# Side-chain swaps in a minibinder for a Solanoideae LRR protein

The target is an F-box/LRR-repeat protein 15/At3g58940/PEG3-like LRR domain-containing protein from Solanoideae, possibly a single domain of it: MKIVVDNVMERYRKEKIPIEKFELGTMSSRDNYVSSRVFPWIDKCLDIAIQNGVKDLVLTLRSYQLPIFTIFAAKSLRELVVWGCTSMPVSLSSGVVNCNSLRKLSLSDVKLDENMLQTLLNGCPMIVSFILKCCSGLKKIELLNLQKIRSVSIKTHKMQRLNIQAPTLEHLFYSGFSEELDVVECQNLKSLELSDVYISAKTMSMLHVLIS

The starting design is a 67-residue minibinder: SNPLQVFYVRIQKEGQPASEGGYSRGFSYSPDATEEQIEKAEEIIEKYKNDWDKLVEAIEEYLEELN

Folding the sequences together gives this model.
């Protein structure tokens, strides 16, 4: 196992230098999957960032196994942006998620499981912005009980169910096919964009009530 | 087919501009790297082991030559 790294992260750990934003990714562009040999170093870097109070975390790491409970235990975390990555092993997918500081969650090209996503959303009640793009492993998405949500943007392939009950929601973008699309009790909705969706007569009636 | 995967960390310190932050870079050998490519990378690493900025620059140059 050969990894060559500098001492910058160890210096931040030792000196306890407070961190505002932490970005970790690969330098190469296309077709680069992160080697599992690097995962322990990535894990250590994330631990240091969290210990040092990170607020904005950006991960651009194809195939890295995202340590959900570690990241969402971060008390200072306000924004999380993830490109690529994959879900944690199943044995850890039901861990404790309790992150009241998180305002923005953006997941793009991530392999998820729907129970883990629901656990994340339930554990982060103060989210204002939720972005889900081209993620896999989801059959249904339920956005319930998000007290501060203002913007939702979802671009997916095919799903069985999308259910959104968010009185505070102001902006909704949805692109994809869902067999059931329920947008209910969204009294503050100001902007609705549906792109490339199948819309039934039931869905059209529901949307008319929401917007009118 | 790059023999090294290059990764980076960018850090902005609390209450400071990004220019005052830190950078960390690292390399991991590709499973597909040939013995010749590994030997060349090790020569570069040894030559610049005491100057990380030059090490990164030299490795990036080597990787560009392979394309």
């Amino acid at each position: 196992m050969k990894i060559v790294v500098d001492n910058v992260m160890e210096r931040y750990r030792k000196e306890k230098i407070p961190i505002e934003k932490f970005e970790l990714g690969t330098m190469s562009s296309r077709d680069n999957y992160v080697s599992s040999r690097v995962f322990p170093w990535i894990d250590k870097c994330l631990d240091i960032a969290i210990q040092n109070g990170v607020k904005d975390l950006v991960l651009t790491l194809r195939s890295y196994q995202l340590p959900i409970f570690t990241i969402f235990a971060a008390k200072s975390l306000r924004e999380l942006v993830v490109w690529g990555c994959t879900s944690m092993p199943v044995s850890l997918s039901s861990g404790v998620v309790n992150c009241n500081s998180l305002r923005k969650l953006s997941l793009s090209d991530v392999k998820l499981d729907e129970n883990m996503l629901q656990t994340l959303l339930n554990g982060c009640p103060m989210i204002v912005s939720f972005i889900l793009k081209c993620c896999s492993g989801l059959k249904k998405i339920e956005l319930l009980n998000l007290q501060k949500i203002r913007s939702v943007s979802i671009k997916t392939h095919k799903m069985q169910r999308l259910n959104i009950q968010a009185p505070t929601l102001e902006h909704l973008f949805y692109s994809g096919f869902s067999e059931e699309l329920d947008v209910v009790e969204c009294q503050n909705l100001k902007s609705l964009e549906l792109s490339d969706v199948y819309i039934s007569a039931k869905t059209m009636s529901m949307l008319h009530v929401l917007i009118s | 087919s790059n023999p090294l995967q290059v990764f980076y960390v960018r850090i902005q310190k609390e209450g400071q501009p990004a220019s005052e932050g830190g950078y960390s870079r690292g390399f991991s050998y590709s499973p597909d790297a040939t013995e010749e490519q590994i030997e060349k990378a090790e020569e570069i690493i040894e030559k610049y082991k005491n100057d990380w900025d030059k090490l990164v620059e030299a490795i990036e140059e080597y990787l560009e030559e392979l394309n």

The binder's first strand pairs with the target's backbone from Glu20 to Met27, while its second strand and two helices meet the target's N-terminal stretch. All structures here, and all judgments of whether binding rises, falls or holds, are computed rather than measured. Each mutant carries one swap in the binder and is compared with the baseline, the best design so far.

## 1. Alanine in place of Trp52

Trp52, in the binder's second helix, rests against target Val4, Val5 and Asp6. The alanine mutant is predicted to bind less avidly than the baseline. Ala52 makes no lasting contact, probably because a methyl group cannot span the space the indole ring filled. Tryptophan stays.

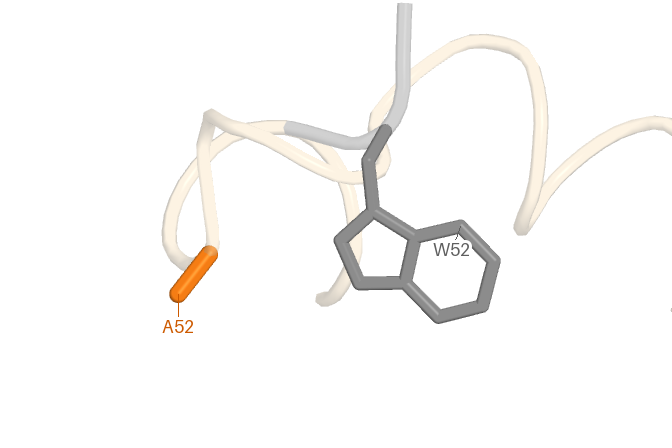
Alanine in place of Trp52, old binder overlaid on the new pose, with the old side chain gray and the new orange; target residues, blue in other close-ups, are too distant to appear. The close-ups each come from a single predicted structure, whose polar contacts are dashed; only those that persist from model to model count as bonds in the text.

## 2. Alanine in place of Val9

Val9, on the first strand, touches target Met9, Phe22, Leu24 and Trp41. The mutant's predicted binding outperforms the baseline's. Ala9 keeps only Phe22, but binder Arg25 gains a backbone hydrogen bond to target Asp6, and binder Ser24 reaches target Met9. A smaller residue may let the chains settle together. Ala9 joins the baseline.

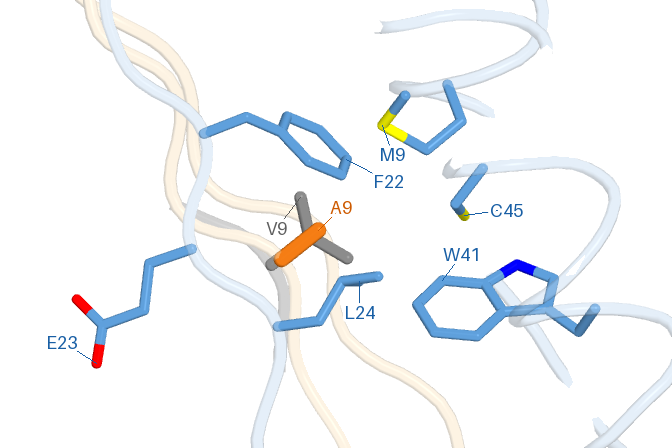
Alanine in place of Val9, near target Met9, Phe22, Leu24 and Trp41.

## 3. Proline in place of Ile45

Ile45, in the first helix, lies against target Met1 and Val4. Of the two designs, the baseline is the better predicted binder. Pro45 holds neither contact, and binder Trp52 loses target Val4. Proline lacks a backbone amide hydrogen, so it may also distort the helix. The swap is dropped.

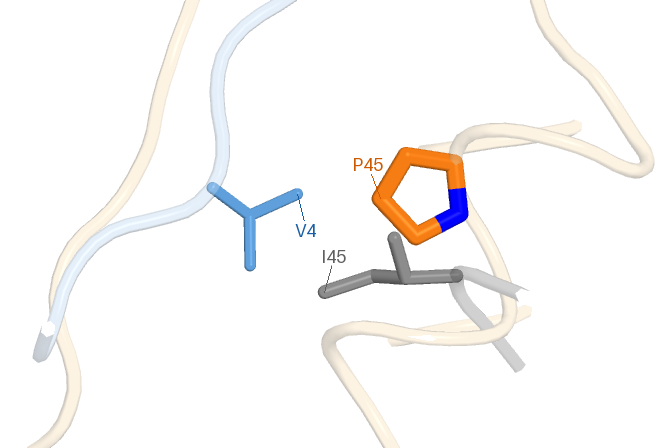
Proline in place of Ile45, old binder overlaid on the new pose, near target Val4.

## 4. Valine in place of Ile45

The same isoleucine, touching target Met1 and Val4, now loses one carbon. This mutant is expected to bind about as well as the baseline. Val45 keeps Val4 and gives up Met1, suggesting that a shorter branched hydrophobe suffices here. The baseline retains isoleucine.

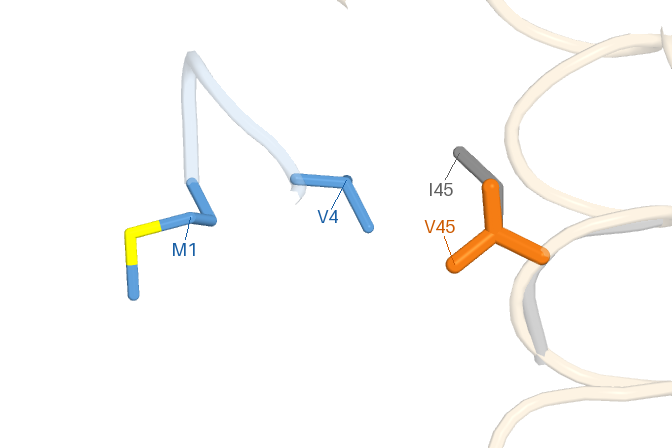
Valine in place of Ile45, near target Met1 and Val4.

## 5. Glutamate in place of Ser30

Ser30 sits in a binder loop without a persistent target contact. According to the model, the swap leaves binding essentially unchanged. Glu30 forms a salt bridge with target Arg30 and a hydrogen bond to target Ser28. These may only repay the cost of stripping water from the charges. Serine stays.

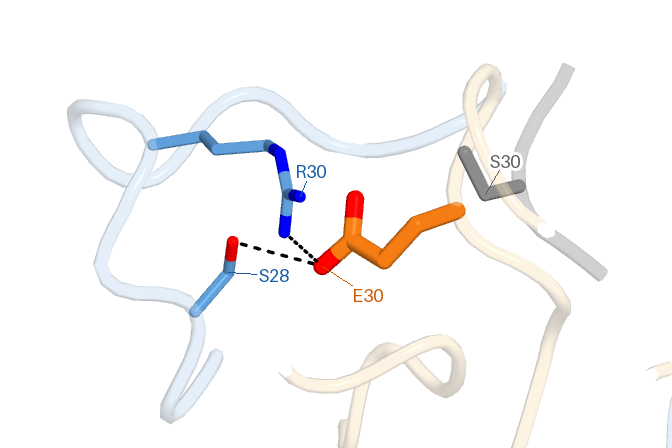
Glutamate in place of Ser30, near target Ser28 and Arg30.

## 6. Valine in place of Trp52

Here a branched hydrophobe replaces the ring that lies on target Val4, Val5 and Asp6. The swap is predicted to make the binder less sticky toward the target. Like alanine, Val52 finds no steady partner, so hydrophobicity without reach seems insufficient. Trp52 is kept.

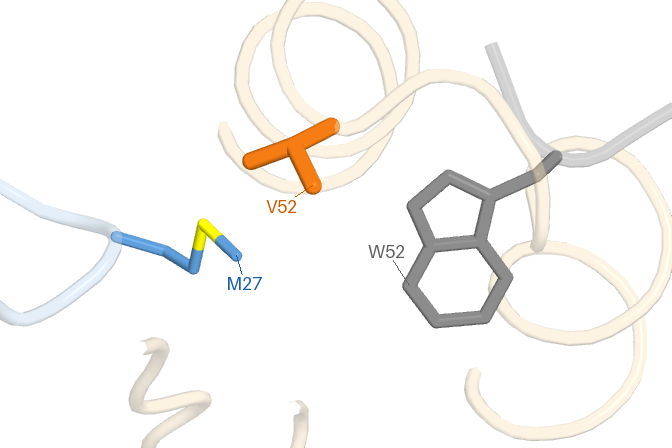
Valine in place of Trp52, old binder overlaid on the new pose, near target Met27.

## 7. Histidine in place of Tyr8

Tyr8, on the first strand, hydrogen-bonds to target Glu23, pairs with the backbone of Gly25, and covers both along with Thr26 and Met27. The mutant is expected to bind less avidly than the baseline. His8 preserves the backbone bond and touches Thr26 and Met27, but loses Glu23. Its smaller ring probably covers too little of the strand. Tyrosine stays.

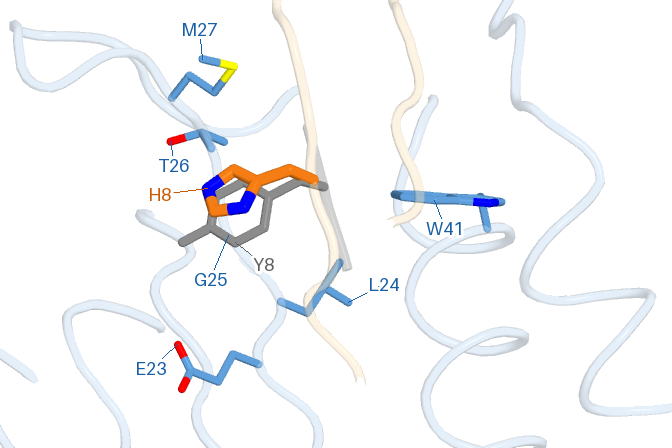
Histidine in place of Tyr8, beside target Glu23 through Met27.

## 8. Phenylalanine in place of Ala9

Ala9 touches target Phe22 from the binder's first strand. The mutant's computed binding falls far below the baseline's, and no reliable pose emerges. Since alanine is also predicted to surpass valine, this pocket probably has little spare room, and a phenyl ring may force the strands apart. Alanine remains.

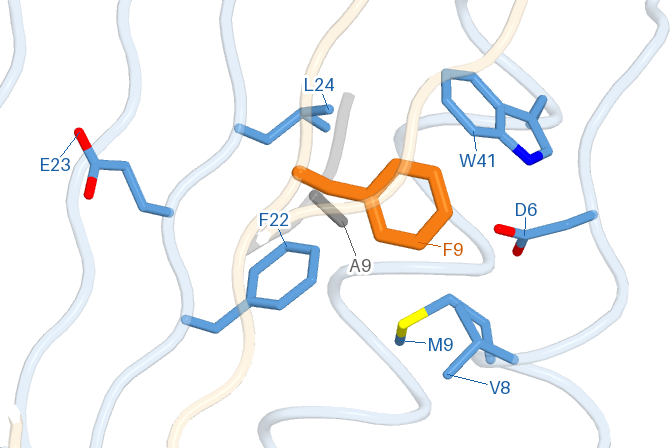
Phenylalanine in place of Ala9, near target Met9, Phe22, Leu24 and Trp41.

## 9. Leucine in place of Lys13

Lys13, at the end of the first strand, lies along target Tyr12 and Ile17. Of the pair, the baseline is predicted to bind better. Leu13 keeps only Tyr12, and the backbone of binder Gly22 loses its hydrogen bond to that tyrosine. Lysine's long, flexible chain may bridge the two target residues more easily, and it is retained.

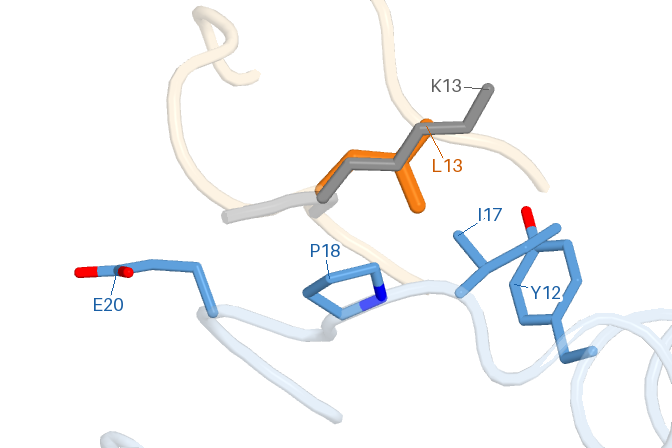
Leucine in place of Lys13, near target Tyr12 and Ile17.

## 10. Lysine in place of Trp52

This swap puts a positive charge where the indole meets target Val4, Val5 and Asp6. The mutant is expected to bind far worse, and its placement on the target is uncertain. Although lysine could in principle pair with Asp6, all three replacements suggest that the broad ring matters here. The baseline is unchanged.

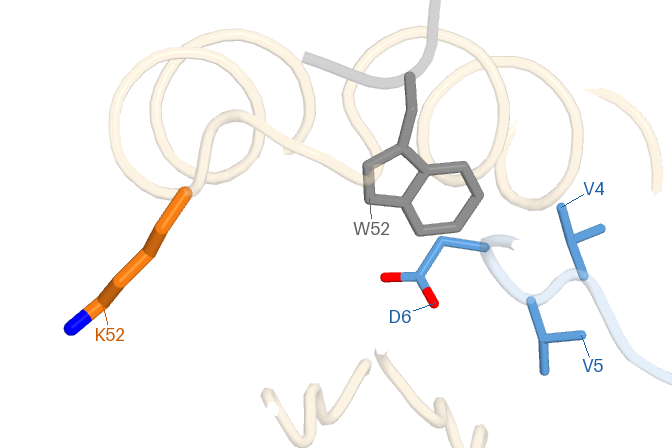
Lysine in place of Trp52, mutant overlaid on the earlier pose, near target Val4, Val5 and Asp6.

## 11. Glutamate in place of Ser24

Ser24, on the second strand, hydrogen-bonds to target Asp6 and touches target Val8 and Met9. In the model, the swap greatly increases binding. Glu24 forms a salt bridge with target Arg11 and both hydrogen-bonds to and leans on target Tyr12. The pose shifts, and binder Phe7 trades target Val5 for Thr26, Val34 and Leu61. The gain may reflect both the charge pairing and this reseating. Glu24 joins the baseline.

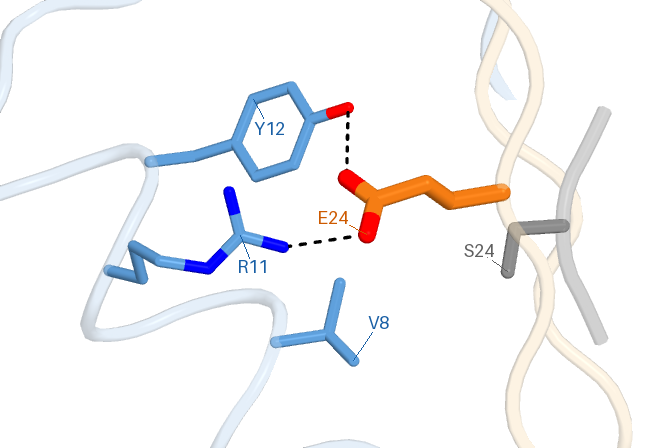
Glutamate in place of Ser24, old binder overlaid on the new pose, near target Val8, Arg11 and Tyr12.

## 12. Lysine in place of Phe7

Phe7, on the first strand, nestles among target Thr26, Val34, Val38, Trp41 and Leu61. Lysine is predicted to leave the binder far less sticky, with no dependable pose. This largely nonpolar pocket probably cannot compensate for burying a charge. Phenylalanine stays.

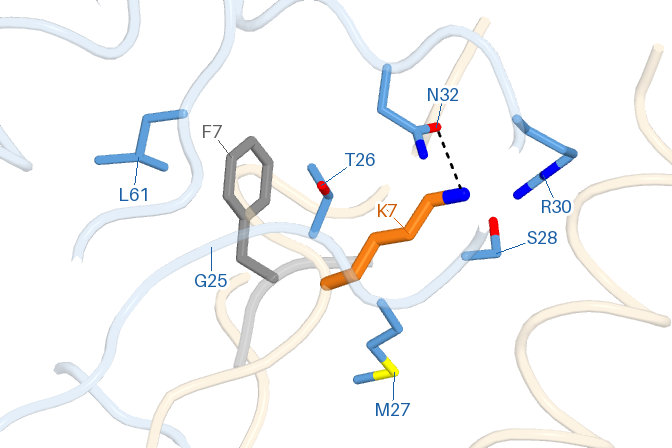
Lysine in place of Phe7, near target Thr26, Met27 and Leu61.

## 13. Tyrosine in place of Ser28

Ser28, on the second strand, hydrogen-bonds to the backbone of target Val5 and touches that residue and target Trp41. The mutant is predicted to bind more avidly than the baseline. Tyr28 contacts target Met1, Ile3, Val8, Met9 and Trp41, and hydrogen-bonds to Asn7 and the backbone of Val8 and Met9. Tyrosine seems to suit a hydrophobic recess with polar partners nearby. Tyr28 is carried forward.

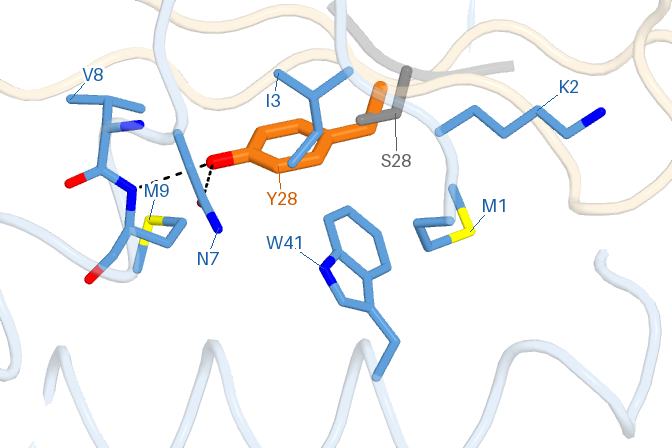
Tyrosine in place of Ser28, among target Met1, Ile3, Asn7, Val8, Met9 and Trp41.

## 14. Tyrosine in place of Ile38

Ile38, in the first helix, rests on target Lys2 and Val4. The mutant's predicted binding badly underperforms the baseline's. Tyr38 makes no sustained contact, and the backbone of binder Ala33 loses its hydrogen bond to target Lys2. The ring may be too bulky for the target's N-terminus to lie in place. Isoleucine stays.

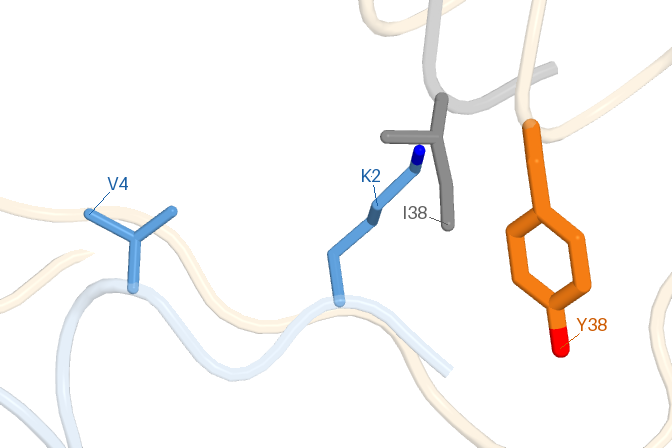
Tyrosine in place of Ile38, near target Lys2 and Val4.

## 15. Histidine in place of Leu55

Leu55, in the second helix, presses against target Met27. Between the two designs, the baseline is by far the better predicted binder. His55 only grazes the methionine. A flat, polar imidazole is probably a poor substitute for leucine around this nonpolar side chain, and Leu55 is kept.

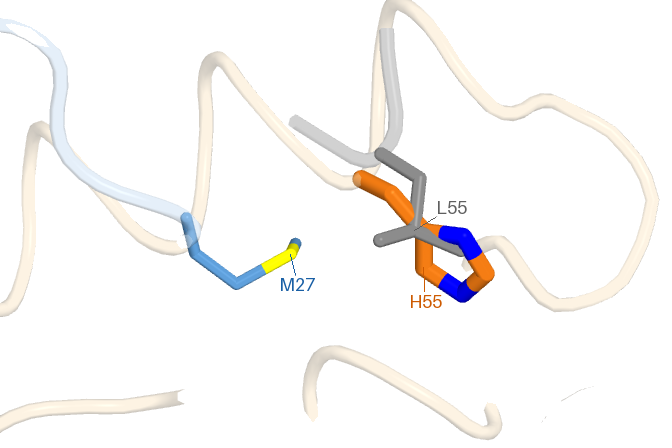
Histidine in place of Leu55, beside target Met27.

## 16. Asparagine in place of Phe7

Phe7 now touches target Met1 as well as Thr26, Val34, Val38, Trp41 and Leu61. With asparagine, the binder is expected to bind far worse. Asn7 hydrogen-bonds to target Thr26 and keeps Trp41, but loses the rest. As with lysine, a polar group seems unable to replace the buried ring. Phe7 remains.

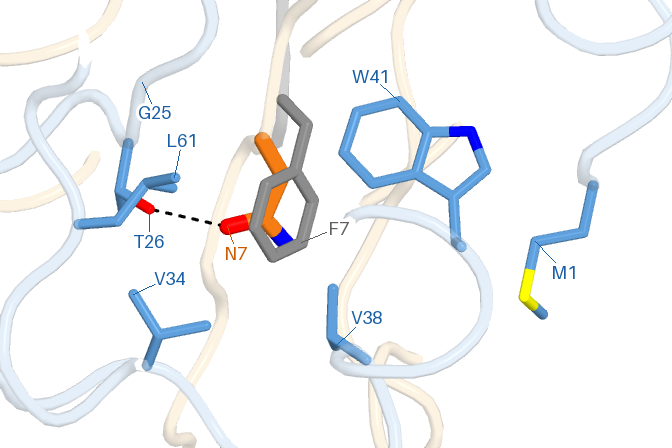
Asparagine in place of Phe7, among target Thr26, Val34, Val38, Trp41 and Leu61.

## 17. Glutamate in place of Tyr8

Tyr8 pairs with the backbone of target Gly25 and covers it, Thr26 and Met27. According to the model, the swap sharply decreases binding. Glu8 keeps the backbone bond and Met27, while binder Arg10 loses its salt bridge to target Glu23. As with histidine, lost coverage is a likely cause, perhaps compounded here by repulsion from Glu23. Tyrosine stays.

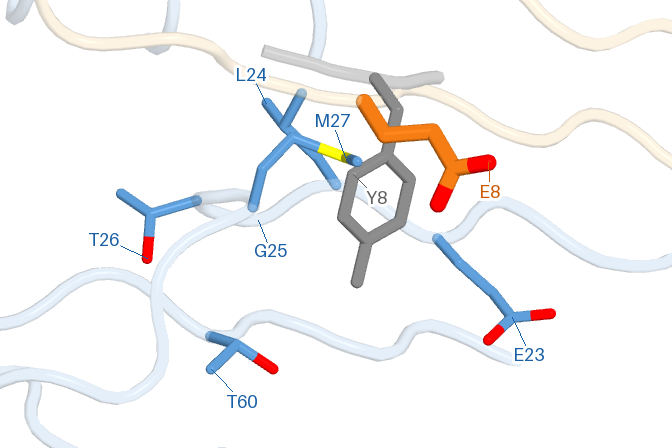
Glutamate in place of Tyr8, beside target Glu23 through Met27 and Thr60.

## The final design

The best design is mutant 13, which combines Ala9, Glu24 and Tyr28. It is predicted to bind far better than the starting design, and its interface is modelled with confidence.

Its sequence is: SNPLQVFYARIQKEGQPASEGGYERGFYYSPDATEEQIEKAEEIIEKYKNDWDKLVEAIEEYLEELN

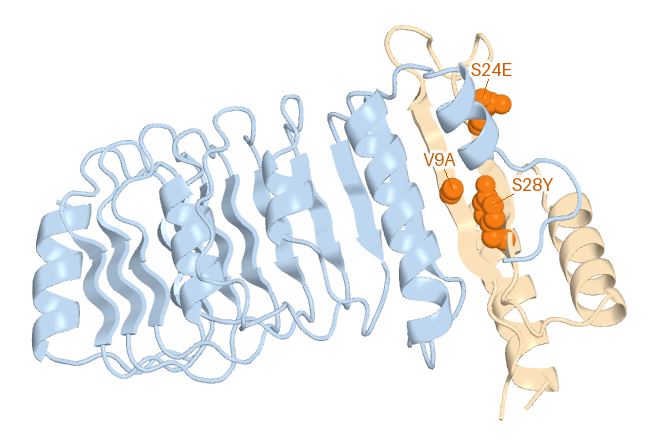
The final complex, with the target pale blue, the binder pale orange and the side chains that differ from the start as orange spheres.

## What the target wants

The predictions favor a binder strand paired with the target's backbone from Glu20 to Met27. On it, binder position 7 needs a large hydrophobe such as phenylalanine for the pocket around target Val38 and Trp41. Position 8 prefers tyrosine across target Gly25 to Met27, position 9 a small residue against target Phe22, and position 13 lysine over leucine.

On the second strand, they favor glutamate at position 24, facing target Arg11 and Tyr12, and tyrosine at 28, between the target's N-terminal residues and Trp41. The helices supply nonpolar support: Ile38 meets target Lys2 and Val4, while Trp52 and Leu55 help enclose target Met27 in the final pose. In the earlier pose, position 45 tolerates valine and a salt bridge from position 30 brings no clear gain.

The models disfavor polar replacements at binder positions 7 and 55, bulky rings at 9 and 38, smaller side chains at 8 and 52, and proline at 45.